# Tuning a minibinder against an FeS cluster biogenesis protein

The target is an FeS cluster biogenesis domain-containing protein, or possibly one domain of it. The binding site combines a glycine-rich loop and neighboring strands, a helical patch, and the end of the chain.

Target sequence: MTTAVTISDRAARRIGEILKGEGSGAMLRISVEGGGCSGFQYKFDIDRARTDDDLVIEQDNAVVLVDSASQPFLAGSQVDFVDDLIGASFRVNNPNATASCGCGTSFSI

Starting minibinder, 86 residues: SHMSAEEIIEKAKREIQERVNKAIKEAKRVGKKKVLKKAKKKIMKKFFKIYKKVLKKHGKEAALKILDLLIKADKVIKKYMKKIKN

A model of the two together, with the target as the first chain:
């Protein structure tokens, strides 16, 4: 089972822009919580603290954290950024998901 | 009280089974998928919190047993949602 989470180049650039606006020490935490419309949901939060158990992904100016509880749900996923006619949003391309909502913020396994 | 990981897992299993069975019965009685969707949301919200607590206090092996219960519950609920047309 792969534990890796990847970030596309365009997502890394967008995250770097966001973190620059948040100031020193800001990191983007990607986590999974129960209770979304499809059973689980992705959360994106600004965080300034990390633990030894966090998965840390550094790419360009982006620093992304994935907590240990969320890692099994996200293993093998790619975080992407899509800017289309509907709007701009982060997307999680998750091989573990069997269904997701149209906006990509909720999924089932 | 100081419950062992195995006691927490068994209690979670019983409660999840009870909630799933109750939701299936009610969804069949009223003929609406919405009953199952609401039950799944509540189950996943409550027992994901328990999964995180077990991971922190009892380690990965115990926590994965809770995760397995959530996966099984999701599969059962999805199966019955397909059987209910509304």
């Amino acid at each position: 089972m792969t534990t890796a989470v990847t970030i596309s180049d365009r997502a890394a650039r967008r995250i770097g822009e966001i973190l620059k606006g948040e100031g020193s020490g800001a990191m983007l935490r990607i986590s999974v919580e129960g209770g979304g419309c499809s059973g689980f949901q992705y959360k994106f939060d600004i965080d300034r603290a990390r633990t030894d158990d966090d998965l840390v992904i550094e790419q360009d100016n982006a620093v992304v954290l994935v907590d240990s509880a969320s890692q099994p749900f996200l293993a093998g996923s790619q975080v992407d950024f899509v800017d289309d006619l509907i709007g701009a949003s982060f997307r999680v391309n998750n091989p573990n998901a069997t269904a997701s909502c149209g906006c990509g913020t909720s999924f089932s396994i | 009280s100081h419950m062992s990981a195995e006691e927490i897992i068994e209690k979670a299993k019983r409660e999840i089974q009870e909630r799933v069975n109750k939701a299936i019965k009610e969804a069949k009685r009223v003929g609406k998928k919405k009953v199952l969707k609401k039950a799944k949301k509540k189950i996943m919200k409550k027992f994901f919190k328990i999964y995180k607590k077990v991971l922190k206090k009892h380690g990965k092996e115990a926590a994965l047993k809770i995760l397995d219960l959530l996966i099984k519950a999701d599969k059962v609920i999805k199966k019955y949602m397909k059987k209910i047309k509304n």

Every structure and outcome here is computed, and none comes from a binding experiment.

The binder initially meets the target through helices 2 and 3. Each step applies mutations to the baseline, meaning the best design so far.

## Step 1: K41L+K45L+Y51F

Suppose K41L+K45L+Y51F were present. Would this become a poorer binder?

Prediction: Yes, a much poorer one.

On binder helix 2, K41 and K45 rest against target G35, while Y51 touches target A69 and F73 and hydrogen-bonds to the A69 backbone. The mutations remove two positive charges and the bonding hydroxyl, and no reliable binding arrangement emerges. This step cannot separate their effects, and the baseline stays.

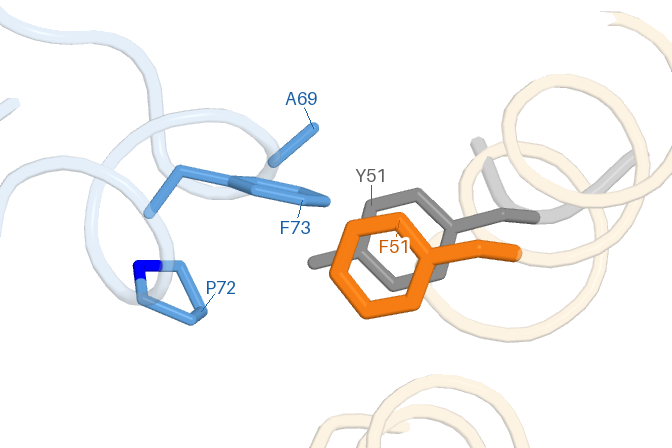
Y51F beside target A69, P72 and F73, with the old side chain gray, the new one orange and target residues blue. Dashes in these pictures mark polar contacts in a single prediction; some don't hold up in repeat predictions, and the text doesn't count them.

## Step 2: K78H

Should K78H go into the affinity-maturation round?

Prediction: Optional; binding seems unaffected.

K78, on binder helix 3, hydrogen-bonds to target T98 and the backbone of target I109. The shorter histidine makes no lasting contact, but binder K40 gains a hydrogen bond to target S108, which may compensate. The baseline keeps K78.

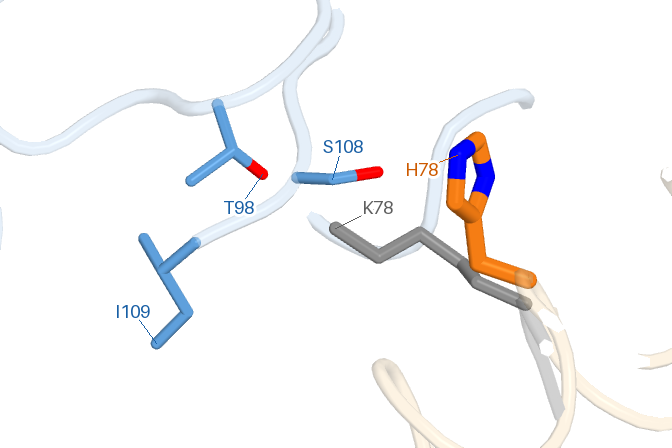
K78H with target T98, S108 and I109.

## Step 3: K45Y+Y51F

What would you expect if K45Y+Y51F were applied to the binder?

Prediction: Expect weaker binding, likely.

A bulky ring replaces the binder lysine beside target G35, and position 51 loses the hydroxyl that bonds to target A69. Either could matter, but the variant's placement is too uncertain to read new contacts. Neither mutation is kept.

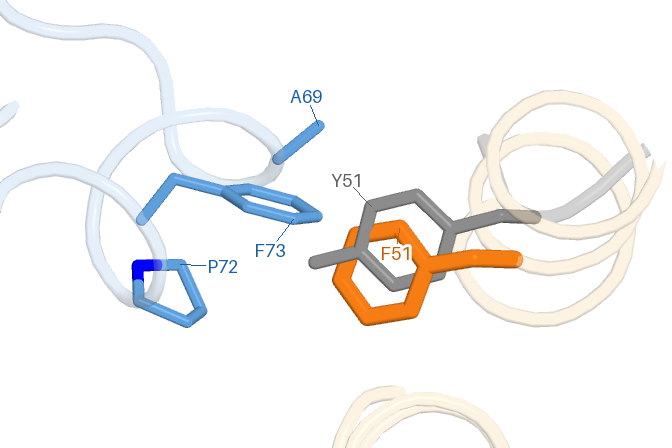
Y51F near target A69, P72 and F73.

## Step 4: K41Y+F48I+Y51H

Is my colleague right that K41Y+F48I+Y51H binds more poorly than the baseline?

Prediction: Yes, and by a wide margin.

Binder F48, on helix 2, lies against target V32, E33, G34, F40 and F73. Isoleucine lacks its broad, flat face, and the other mutations alter the side chains meeting target G35 and A69. No convincing complex forms. Lost aromatic packing is one plausible cause, and the set is dropped.

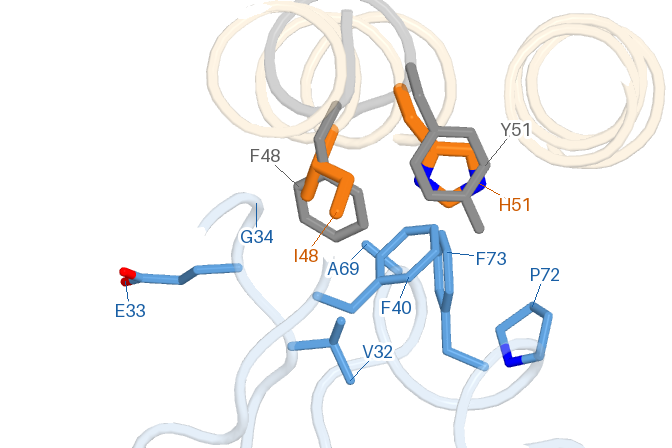
F48I+Y51H among target V32, E33, G34, F40, A69 and F73.

## Step 5: K41R

Suppose the binder carried K41R. Would binding suffer?

Prediction: No, it should be about as good as before.

Arginine preserves the positive charge and the contact with target G35, and also reaches target G36. That extra touch on the loop brings no evident benefit, so the baseline retains lysine.

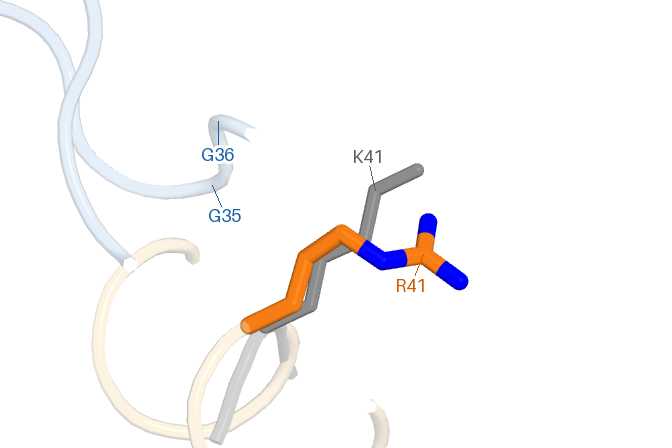
K41R beside target G35 and G36.

## Step 6: F48E+K78Q

Does F48E+K78Q belong in the affinity-maturation round?

Prediction: No; it seems to undermine binding severely.

Glutamate puts a charge where the binder's ring meets hydrophobic target V32, F40 and F73, close to the acidic target E33. Glutamine replaces the lysine bonding to target T98 and I109. The variant has no dependable placement. Since position 78 tolerates histidine, F48E is the likelier cause, though it is not isolated. Both are discarded.

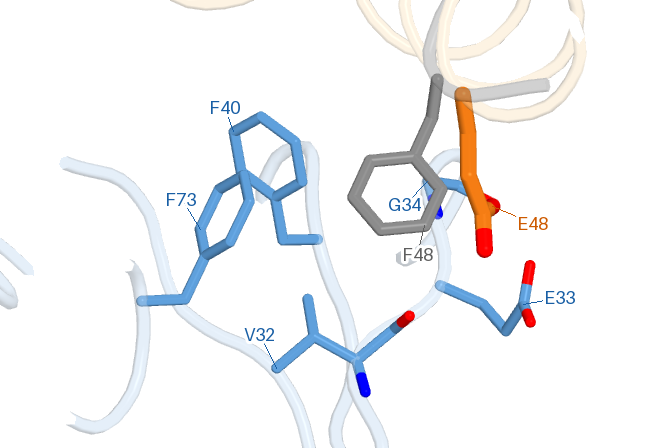
F48E, laid onto the earlier design's pose, with target V32, E33, G34, F40 and F73.

## Step 7: D74K

What should happen if D74K is tested against the target?

Prediction: Expect weaker binding, probably.

D74, on binder helix 3, only grazes target S108 and I109. Lysine reverses the charge and lengthens the side chain, and the binding arrangement becomes uncertain. Such faint starting contacts do not explain the loss. The baseline is unchanged.

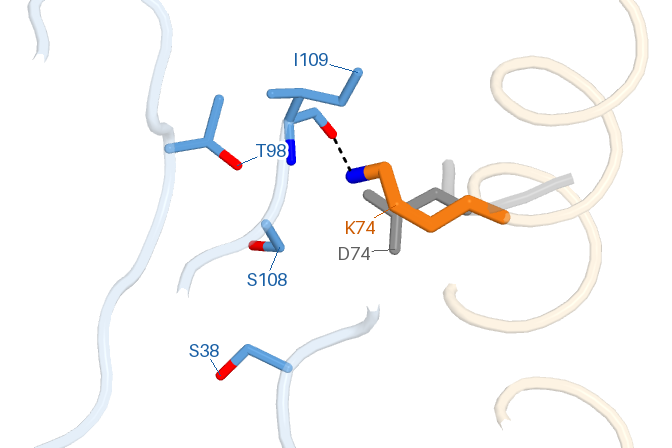
D74K with target S38, T98, S108 and I109.

## Step 8: K40L+D74Q+Y80E

Is it true, as my colleague thinks, that K40L+D74Q+Y80E weakens binding?

Prediction: No, this variant binds more strongly.

On helix 2, binder K40 only brushes target S38 and S108, whereas leucine settles against target G39. Binder Q74 now lies against target S108 and hydrogen-bonds to the I109 backbone. Position 80 has no stable target contact before or after. Meanwhile, binder K78 trades its bonds to target T98 and I109 for one to S108.

Glutamine's amide can donate a hydrogen bond, which aspartate normally cannot, and leucine may suit the exposed backbone of a glycine. The credit belongs to the group, which becomes the baseline.

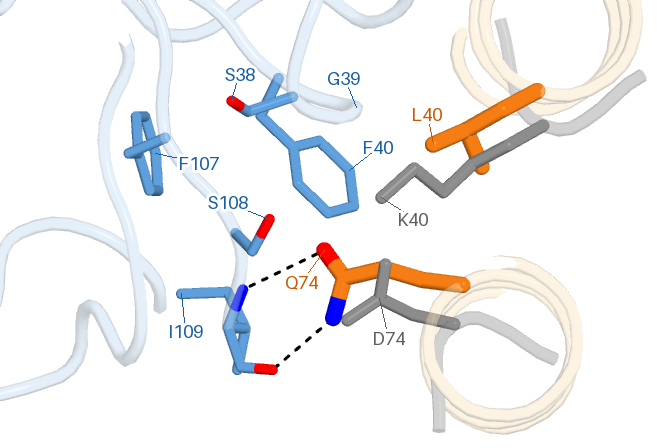
D74Q+K40L with target S38, G39, F40, F107, S108 and I109.

## Step 9: L67M

Suppose L67M were added. Would the design bind more poorly?

Prediction: No, it would bind far better.

In the baseline, L67 on binder helix 3 touches target F73. Methionine reaches target P72 as well. Its longer, unbranched side chain probably molds more closely to these two rings while keeping the patch hydrophobic. L67M is carried forward.

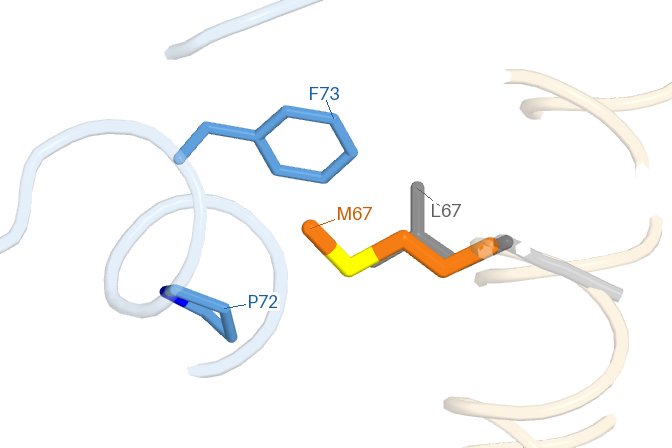
L67M against target P72 and F73.

## Step 10: M44R+L55A

Should M44R+L55A be taken into affinity maturation?

Prediction: No; it appears to weaken binding greatly.

On helix 2, binder M44 covers target G34, G39 and F40, and L55 meets target S68 and A69. Arginine brings charge into a packed spot, while alanine removes most of a hydrophobic side chain. Either could explain why no credible complex emerges, and neither is kept.

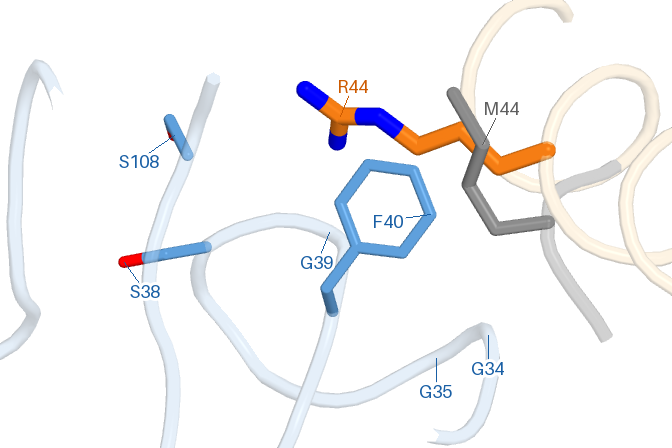
M44R near target G34, G35, G39 and F40.

## Step 11: I24V+K38R

What would you expect from applying I24V+K38R to the binder?

Prediction: Expect roughly unchanged binding.

Binder positions 24, on helix 1, and 38, on helix 2, make no persistent target contact in either form. Both swaps also conserve the side chain's character, which fits the neutral result. The baseline stands.

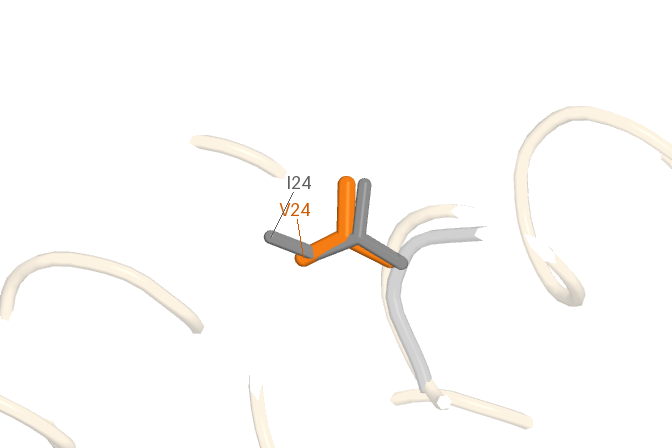
I24V, with no target residue close enough to draw.

## Step 12: F48H+Y51E+K78H

My colleague thinks F48H+Y51E+K78H binds more poorly than the baseline. Do you agree?

Prediction: Yes, much more poorly.

Binder F48 becomes a smaller, more polar ring, Y51 becomes an acid beside target A69 and F73, and the lysine bonding to target S108 is replaced. The variant cannot be placed reliably. Disrupting both aromatic residues that meet target F73 is a reasonable explanation, and the set is rejected.

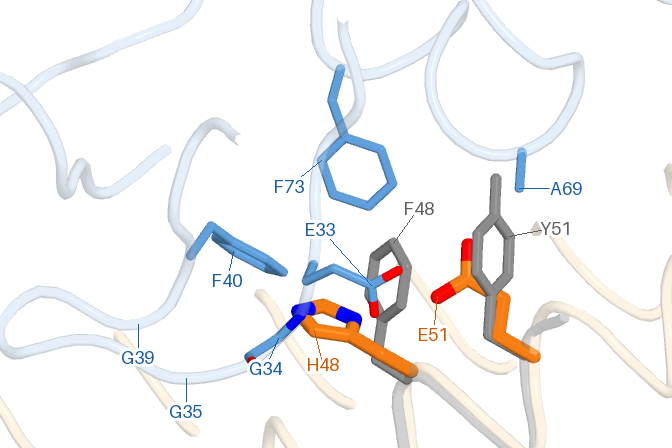
F48H+Y51E, laid onto the earlier design's pose, with target E33, G34, F40, A69 and F73.

## Step 13: K45Q+Q74F

Suppose K45Q+Q74F were present. Would the binder be poorer for it?

Prediction: Yes, far poorer.

Binder K45 now only skims target G34 and G35, whereas Q74 nestles against target S108 and I109 and bonds to the I109 backbone. Phenylalanine's side chain cannot make that bond, so it is the stronger suspect. With paired mutations and no trustworthy complex, that remains an inference. Neither is adopted.

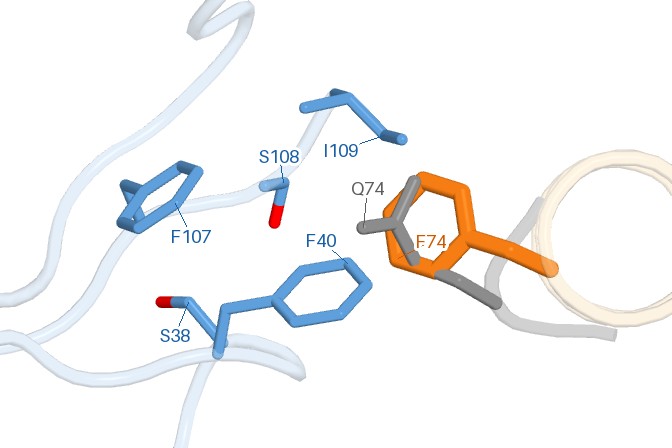
Q74F with target S38, F40, F107, S108 and I109.

## Step 14: L40M+Y51F

Should the affinity-maturation round include L40M+Y51F?

Prediction: No; it seems to undermine binding badly.

Binder M40 keeps the contact with target G39 and adds S38. Binder F51 still touches target A69 and F73, but the hydrogen bond to the A69 backbone disappears. That is the visible loss, although the methionine could also contribute. The baseline stays.

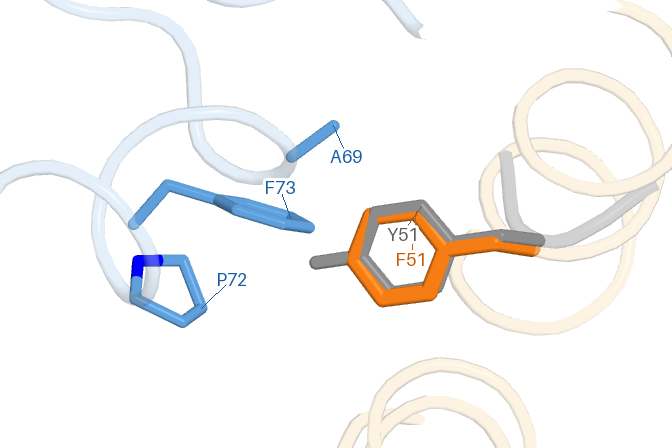
Y51F alongside target A69, P72 and F73.

## Step 15: K85N

What would you expect if K85N were tested?

Prediction: Expect much the same binding.

Position 85 sits in a loop at the binder's end, where neither lysine nor asparagine engages the target steadily. Its charge appears to matter little, and the mutation is not carried forward.

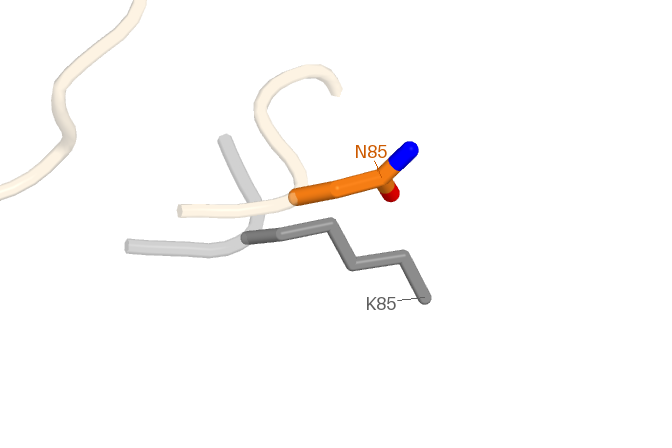
K85N, with no target residue near enough to show.

## Step 16: Y51F

Is my colleague right to think that Y51F alone weakens binding?

Prediction: Yes, and the loss is large.

The binder's ring still rests on target A69 and F73, but without its hydroxyl it cannot bond to the A69 backbone. This isolates the hydroxyl, whose bond probably helps hold helix 2 in position. Its absence may also contribute to the earlier losses involving position 51. Tyrosine stays.

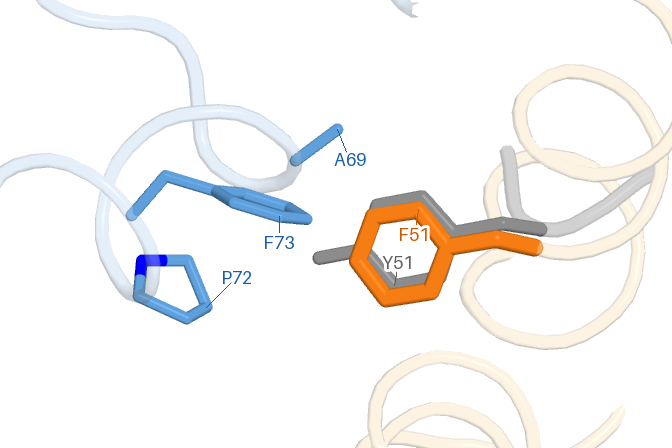
Y51F with target A69, P72 and F73.

## Step 17: I8T+F47D

Suppose I8T+F47D were introduced. Would this become a poorer binder?

Prediction: No, a better one.

Binder positions 8, on helix 1, and 47, on helix 2, both turn polar, and neither holds a target contact before or after. New contacts appear elsewhere: binder L40 with target S38, binder K41 with target G36, and binder L64 with target P72. The helices may shift subtly, but the contacts do not reveal how. Both mutations join the baseline.

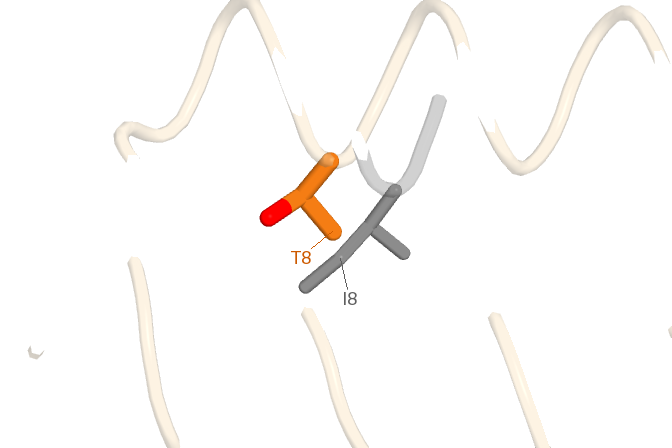
I8T, with no target residue within drawing range.

## The resulting design: I8T+K40L+F47D+L67M+D74Q+Y80E

The best design combines steps 8, 9 and 17 and is predicted to bind far better than the start.

Final sequence: SHMSAEETIEKAKREIQERVNKAIKEAKRVGKKKVLKKALKKIMKKDFKIYKKVLKKHGKEAALKIMDLLIKAQKVIKKEMKKIKN

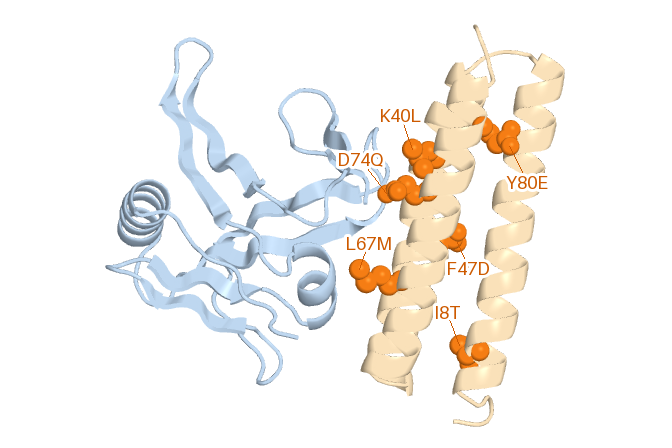
The whole final complex, with the target pale blue, the binder pale orange and side chains that differ from the start as orange spheres.

## What this target wants from a binder

On binder helix 2, the predictions favor an aromatic center: F48 across target V32, E33, G34, F40 and F73, and Y51 with its hydroxyl bonded to the target A69 backbone. Hydrophobic binder L40 and M44 cover the glycine-rich loop, and L55 meets target S68 and A69. Binder K52 forms a salt bridge with target E33, though no step tests it.

On helix 3, they favor flexible methionine at 67 against target P72 and F73. Glutamine at 74, introduced as part of a group, supplies a hydrogen bond to the target I109 backbone. Binder L64, L70 and I71 add hydrophobic contact with target P72, F40 and I109, respectively. Binder positions 41 and 78 look more forgiving, accepting arginine and histidine, respectively, in the starting design.

The clearest changes to avoid are removing the Y51 hydroxyl and placing lysine at 74. Combined mutations also argue, less directly, against charge at binder positions 44 or 48, smaller side chains at 48 or 55, and phenylalanine at 74.